# Mutating a minibinder against a beta-lactamase hydrolase-like protein

The target is a beta-lactamase hydrolase-like protein from Hyphomicrobiales, possibly a single domain of it.

Target sequence: MKQVTDKLWISGQPTDADLAVAAQAGIRRIINNRPENEEPTQPGMAEAAALAGQLGMDFVNVPVTPGRYTLEAVRAFQKAFAEAQGPVLAHCKGGTRSLTLWAIGEVLDGRMKLTDIDALGERLGTNLAGAKDWLRTNS

Starting binder: SLEEEIREAHRILEEVRDRDPKLAKLFGIVMESLIRRIAGSGNYESALRNRKAFRQLRAGLAKIRKHLQ

Here is the predicted structure of the unmutated complex.
């Protein structure tokens, strides 16, 4: 897990063991940004939600196809994040989509500048060109 | 074998329980879920996925045991 803010962590696809570690670390909500059946080896949404619940964590799906960000998905991510009862782990396959959704929302709401995105990507080892591209096209 | 892997995972889990009972409870939940899914696997892909997930669980437990020592 990589820490983005005091309340937000990101990762690639967590294993079942990673979910137990997240619960122990105080994560209260998992936000899944992967569409169902993106790969044959990924956990199903219902299966992941059931395990997260058994571990004492909420589970929310905000699926995004790689490279196909929408304002609807950005706002759904923000709602899921804001309504969480504690720290959040957001994930996709590699973490890029999750960080991209968050970063777009922060720029749209004026909490972050478009020019800050490259520094964020360097800090977290994540290519955020998709966030810049989306913002330039949709702003 | 799977039975040997399950016994080894339980052994590691009990070592973690002595040092961190909450974490051991959480890993026990994951292990029970995985054992049920392996037993219920109806095809080759599901069986491979669930066996891989179990190996990852065991590696995670061993890493946590090392951290707690």
């Amino acid at each position: 897990m990589k820490q983005v803010t005091d309340k937000l962590w990101i990762s690639g696809q967590p294993t079942d063991a990673d979910l137990a570690v997240a619960a122990q670390a105080g994560i209260r909500r998992i936000i899944n940004n992967r569409p169902e059946n993106e790969e044959p080896t990924q956990p199903g949404m219902a299966e992941a939600a059931a395990l997260a619940g058994q571990l004492g964590m909420d589970f929310v799906n905000v699926p995004v196809t790689p490279g196909r960000y929408t304002l609807e998905a950005v706002r759904a991510f923000q709602k899921a994040f804001a309504e969480a009862q504690g720290p959040v782990l957001a994930h996709c396959k590699g973490g890029t989509r999750s960080l991209t959704l968050w970063a777009i929302g922060e720029v749209l709401d004026g909490r972050m500048k478009l020019t800050d995105i490259d520094a964020l990507g360097e800090r977290l080892g994540t290519n955020l060109a998709g966030a810049k591209d989306w913002l330039r096209t949709n702003s | 074998s799977l039975e040997e892997e399950i016994r080894e995972a339980h052994r590691i889990l009990e070592e973690v329980r002595d040092r961190d009972p909450k974490l051991a409870k959480l890993f026990g939940i994951v292990m029970e879920s995985l054992i049920r899914r392996i037993a219920g696997s109806g095809n080759y892909e599901s069986a491979l996925r669930n066996r891989k997930a179990f190996r990852q669980l065991r590696a995670g437990l061993a890493k946590i045991r090392k951290h707690l020592q």

Every structure here is computed, and every binding outcome is a prediction from a modeled interface rather than a measurement.

## Step 1: F27W

Introducing F27W into the binder lowers its predicted affinity. Either ring at this helix 2 position rests against target A17, A20 and V21. Elsewhere, binder R49 gains a hydrogen bond to the backbone of target P40, while binder K22 and Q56 lose contact with target Q24 and T15, respectively. The larger ring may shift the binder without reaching new surface itself.

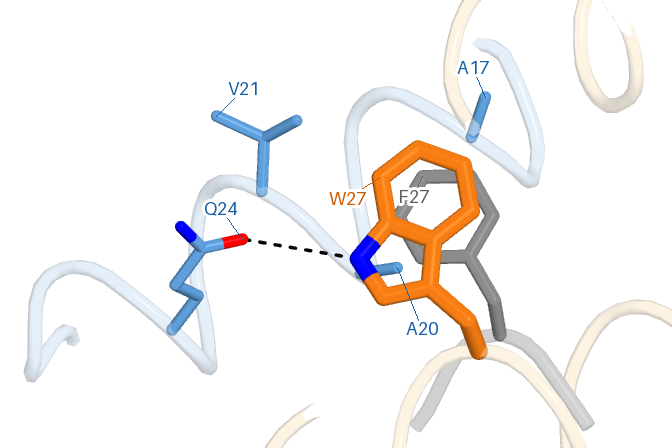
F27W beside target A17, A20, V21 and Q24, with the old side chain gray, the new one orange and target residues blue. These views use one predicted model apiece and draw its polar contacts as dashes; a bond that most other predictions lack is treated as absent in the text.

## Step 2: K22R+L26W

The K22R+L26W mutant is expected to bind more tightly than the baseline, and replaces it. On helix 2, W26 keeps leucine's contacts with target A20, A23, Q24 and L55 and adds a hydrogen bond to Q24. R22 only grazes that glutamine, which lysine packed against.

Binder D20 also gains a hydrogen bond to target Q24, and binder V30 reaches target A20 and L51. Binder R49 loses its salt bridge to target E47, and binder Q56 leaves target T15. Neither mutation can be credited alone.

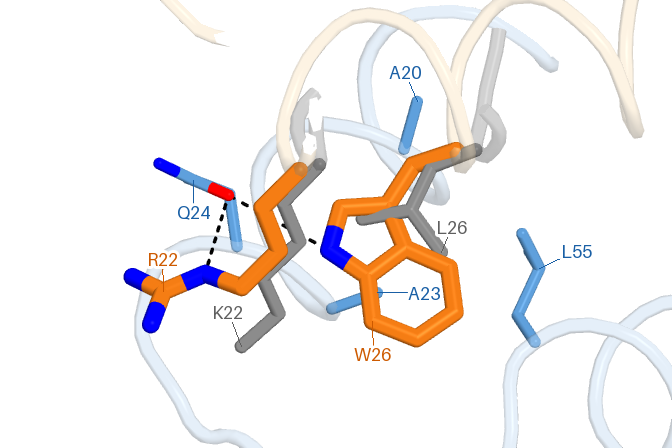
K22R+L26W with target A20, A23, Q24 and L55.

## Step 3: G60K

With G60K, the binder is predicted to outperform the baseline. Glycine at this helix 3 position makes no lasting target contact, whereas lysine lies against target A17. The gain may reflect this packing or a steadier helix, since no new salt bridge appears. G60K is carried forward.

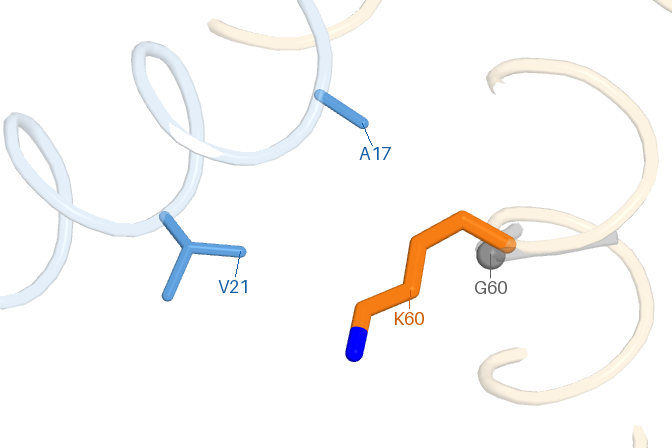
G60K with target A17 and V21.

## Step 4: R36T

In the model, R36T looks like a wash. This helix 2 arginine only brushes target Q54, and threonine has no stable partner on the target. Binder V30 also loses contact with target L51, at no evident cost. The baseline keeps R36.

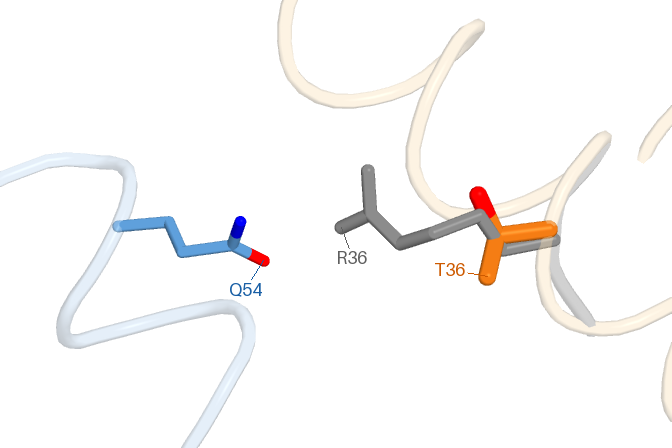
R36T with target Q54.

## Step 5: W26L

For W26L, the predicted change in binding is negligible. The restored leucine touches target A23, Q24 and L55, but lacks tryptophan's contact with A20 and hydrogen bond to Q24. Binder V30 loses target A20 and L51, and a backbone hydrogen bond between binder L23 and target Q24 disappears. Tryptophan therefore seems dispensable in this background despite its extra contacts, although the baseline retains it.

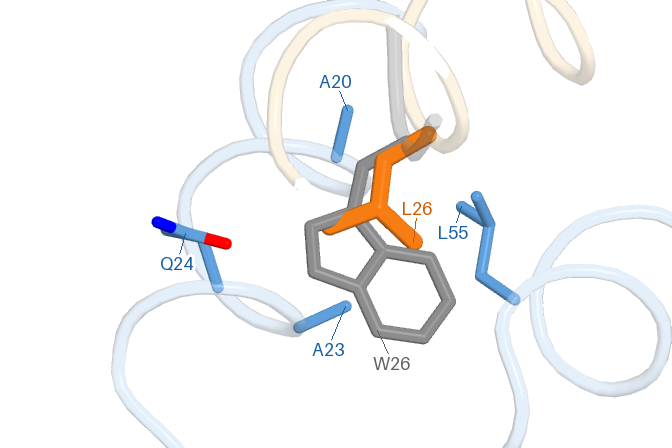
W26L with target A20, A23, Q24 and L55.

## Step 6: I29M

Introducing I29M reduces the binder's modeled affinity. Both side chains pack from helix 2 against target Q54 and L55, but the backbone hydrogen bond between binder L23 and target Q24 is lost. Flexible methionine may hold this patch less firmly than branched isoleucine.

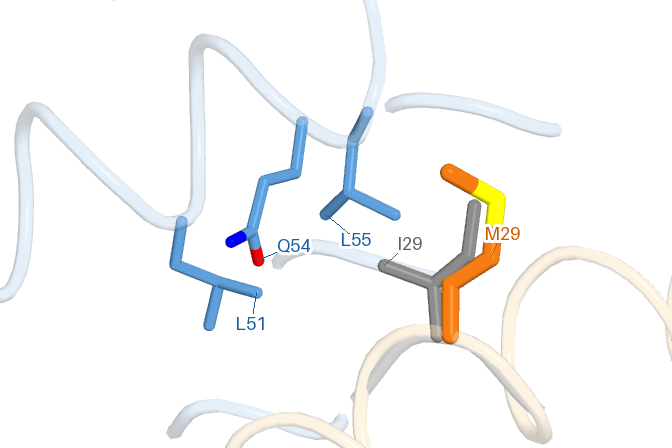
I29M with target L51, Q54 and L55.

## Step 7: R22K+L34F

The R22K+L34F mutant is expected to bind far more weakly than the baseline. Before these helix 2 mutations, R22 skims target A23 and Q24, and L34 sits against target D16. Afterward, the binder cannot be placed reliably, so there are no new contacts to interpret, and this step cannot separate the two effects.

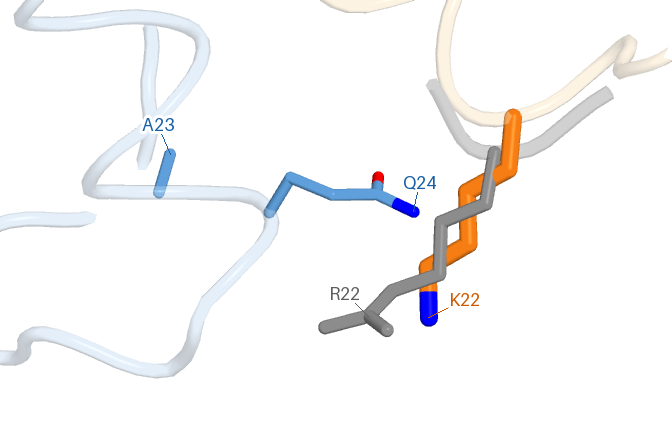
R22K with target A23 and Q24.

## Step 8: R22Y

With R22Y, the binder underperforms the baseline in the prediction. Tyrosine packs against target Q24 more fully than arginine does, but binder L23 and W26 both lose their hydrogen bonds to that glutamine. The ring may disturb the polar contacts around it.

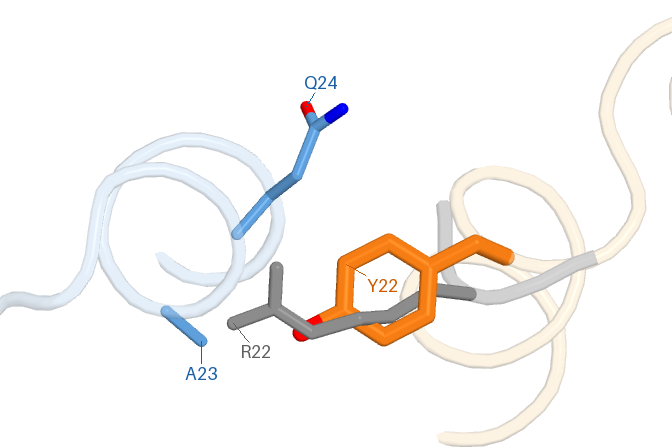
R22Y with target A23 and Q24.

## Step 9: V30E

As modeled, V30E looks like a large setback. Valine in the middle of helix 2 nestles among target D16, A20, L51 and L55, while the mutant has no dependable bound arrangement. Burying a negative charge in a mostly nonpolar site beside an aspartate is probably costly.

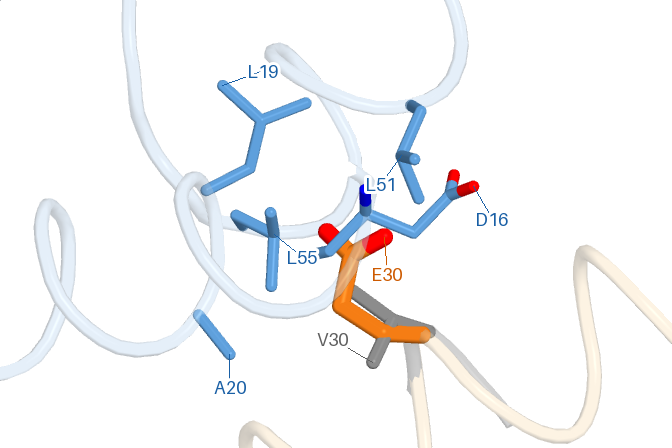
V30E laid onto the earlier design's pose, with target D16, L19, A20, L51 and L55.

## Step 10: F27L

The binding prediction for F27L is essentially unchanged. Phenylalanine spans target A17, A20 and V21, whereas leucine reaches only A20. Binder V30 loses target A20 and binder L57 loses target A17, while binder Q56 regains target T15. A smaller hydrophobic residue appears adequate, but F27 stays.

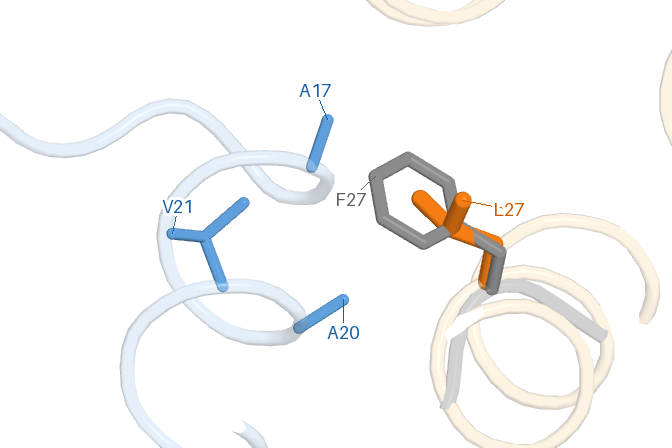
F27L with target A17, A20 and V21.

## Step 11: V30I+N50R

Introducing V30I+N50R sharply decreases predicted affinity. Isoleucine keeps valine's contacts with target D16, A20, L51 and L55. On helix 3, R50 forms a salt bridge with target E47 where asparagine had no regular partner, while binder L34 loses target D16. These contacts do not explain so large a drop or show which mutation causes it.

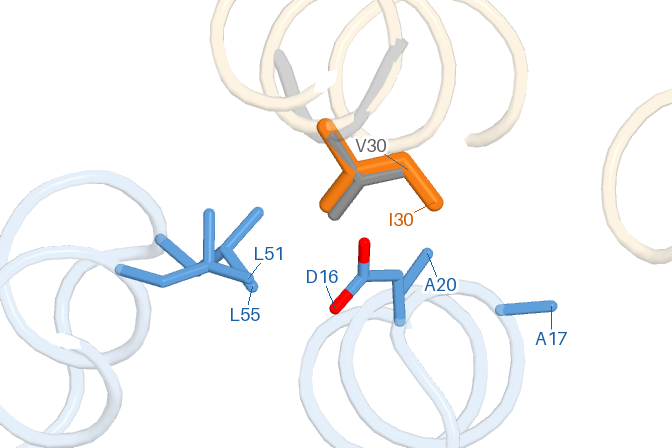
V30I with target D16, A17, A20, L51 and L55.

## Step 12: L34H+L57I

The L34H+L57I mutant is predicted to bind much less tightly than the baseline. The original leucines meet target D16 from helix 2 and target A17 from helix 3, and the mutant yields no trustworthy complex. Histidine's polarity or isoleucine's different branching could upset the packing, but neither is tested alone.

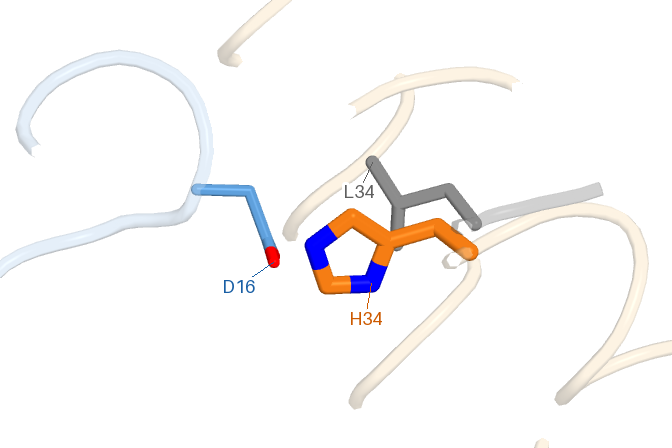
L34H laid onto the earlier design's pose, with target D16.

## Step 13: A53R

With A53R, the binder is computed to outperform the baseline. Alanine on helix 3 hardly reaches target D16, whereas arginine forms salt bridges with both target D16 and E47. Binder L34 gives up its packing against that aspartate, and binder R37 its salt bridge to it. A long, positive side chain here seems well placed to serve both acids. A53R joins the baseline.

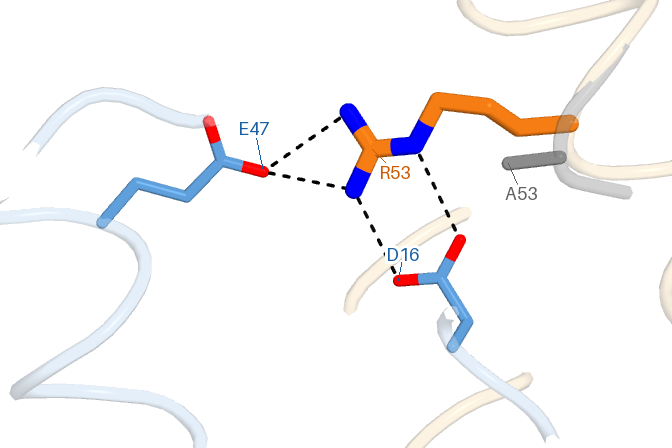
A53R with target D16 and E47.

## Step 14: I29V

I29V looks neutral in the model. Valine preserves isoleucine's contacts with target Q54 and L55. Given methionine's poorer result, branching next to the backbone may matter more here than length. The baseline keeps I29.

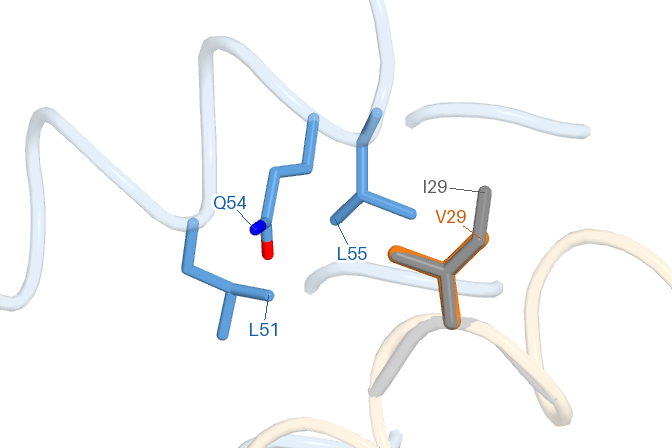
I29V with target L51, Q54 and L55.

## Step 15: L23M

For L23M, no clear change in binding is predicted. Like leucine, methionine at this helix 2 position packs against target Q24 and shares a backbone hydrogen bond with it. That bond does not require a leucine side chain, which may explain the tolerance. L23 is retained.

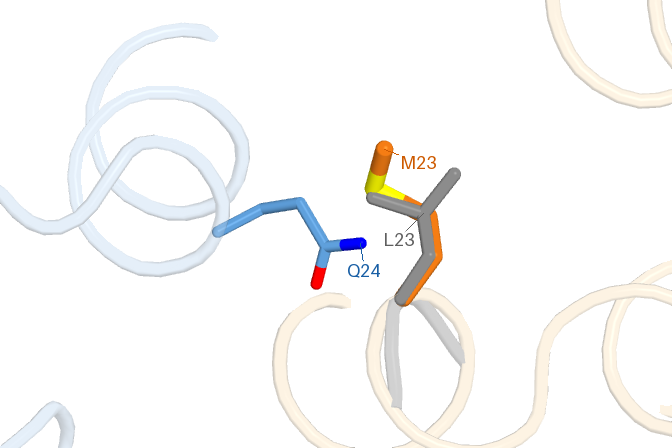
L23M with target Q24.

## Step 16: L34F

Introducing L34F alone greatly reduces predicted affinity. Leucine now only grazes target D16; phenylalanine packs against it, and binder R37 recovers its salt bridge there. However, binder V30 loses target A20 and L51, and binder R49 loses target T41. The ring may lever the binder away from the nonpolar patch, which could also have contributed in step 7.

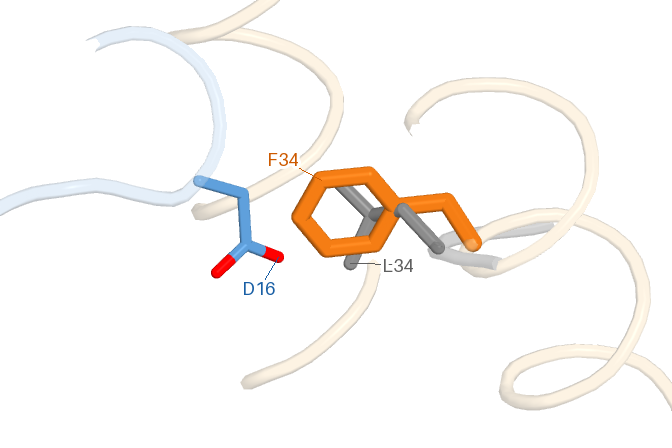
L34F with target D16.

## Step 17: V30L

The V30L mutant is expected to bind more weakly than the baseline. Leucine retains target A20 and L55 but loses D16 and L51. Binder S33 gains a hydrogen bond to target Q54, while binder F27 and R49 lose target V21 and T41, respectively. The site appears to select for shape as well as hydrophobicity.

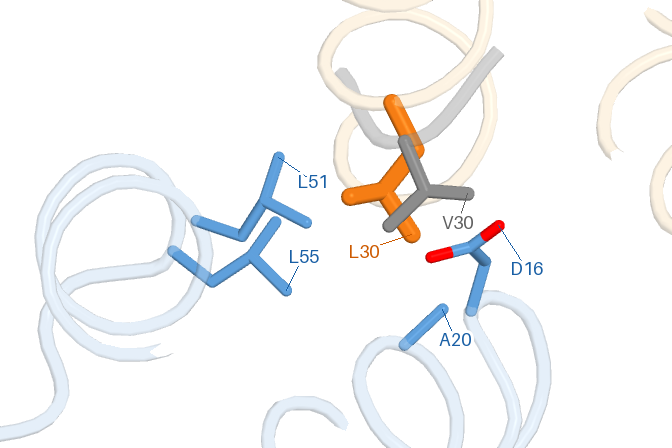
V30L with target D16, A20, L51 and L55.

## Step 18: V30R

With V30R, the binder is predicted to fall far short of the baseline. Valine's fit among target D16, A20, L51 and L55 gives way to an uncertain placement of the whole binder. Arginine could in principle pair with the aspartate, but is probably too long and polar for this site.

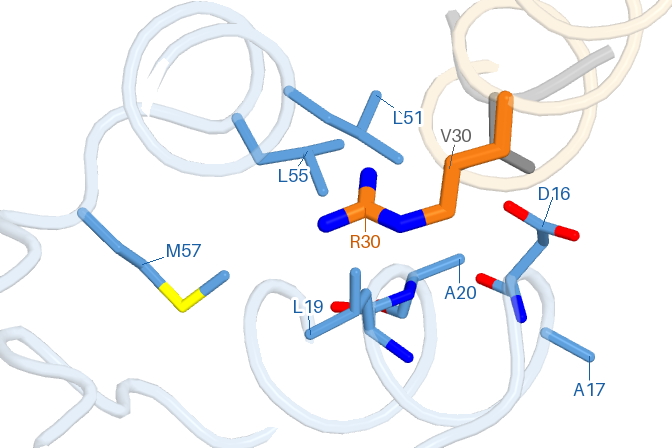
V30R laid onto the earlier design's pose, with target residues including D16, A20, L51 and L55.

## Step 19: R53V

In the model, R53V looks like a major loss. Valine makes no persistent target contact, so arginine's salt bridges to target D16 and E47 vanish. Binder V30 also loses target A20. Binder R37 pairs with target D16 again but apparently cannot compensate, and R53 stays.

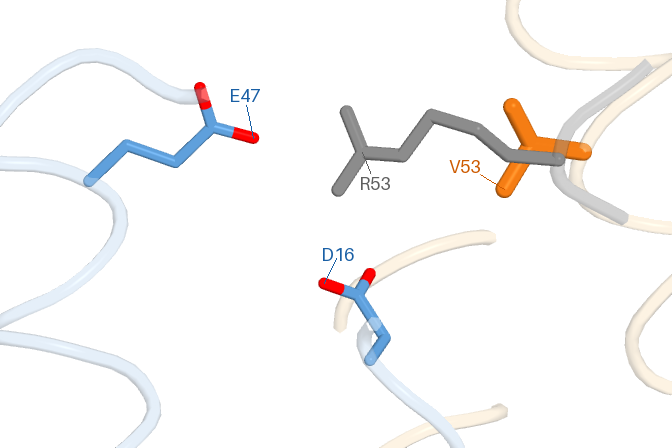
R53V with target D16 and E47.

## Final design

The best design carries K22R+L26W+A53R+G60K. It is predicted to bind far better than the starting binder, and its interface is modeled with confidence.

Final sequence: SLEEEIREAHRILEEVRDRDPRLAKWFGIVMESLIRRIAGSGNYESALRNRKRFRQLRAKLAKIRKHLQ

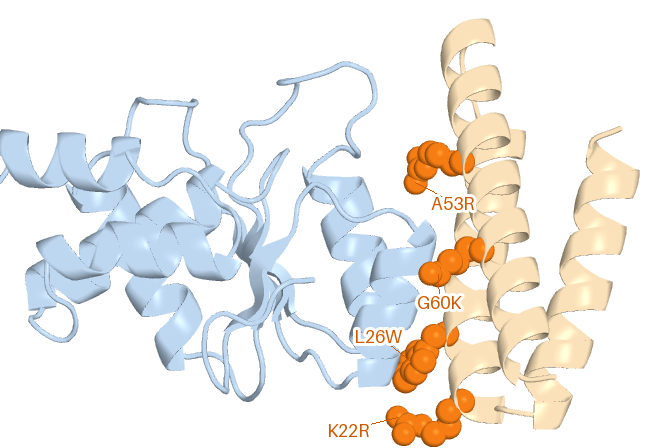
The final complex, with the target pale blue, the binder pale orange and side chains that differ from the start as orange spheres.

## What this target wants from a binder

The predictions favor a hydrophobic face on helix 2, built from binder positions 26, 27, 29 and 30, covering target A17, A20, V21, A23, L51 and L55. Valine does best at 30. Position 29 accepts isoleucine or valine, 27 phenylalanine or leucine, and 26 tryptophan or leucine. At 23, leucine or methionine maintains contact with target Q24.

On helix 3, they favor arginine at binder position 53 to bridge target D16 and E47, and lysine at binder position 60 against target A17. Binder R37, R49 and L57 add contacts with target E47, T41 and A17, respectively, though none is tested alone.

The predictions argue against charge or extra bulk at binder position 30, phenylalanine at 34, tryptophan at 27, methionine at 29, tyrosine at 22 and a short nonpolar residue at 53. They also suggest judging each new contact by what it displaces elsewhere in the interface.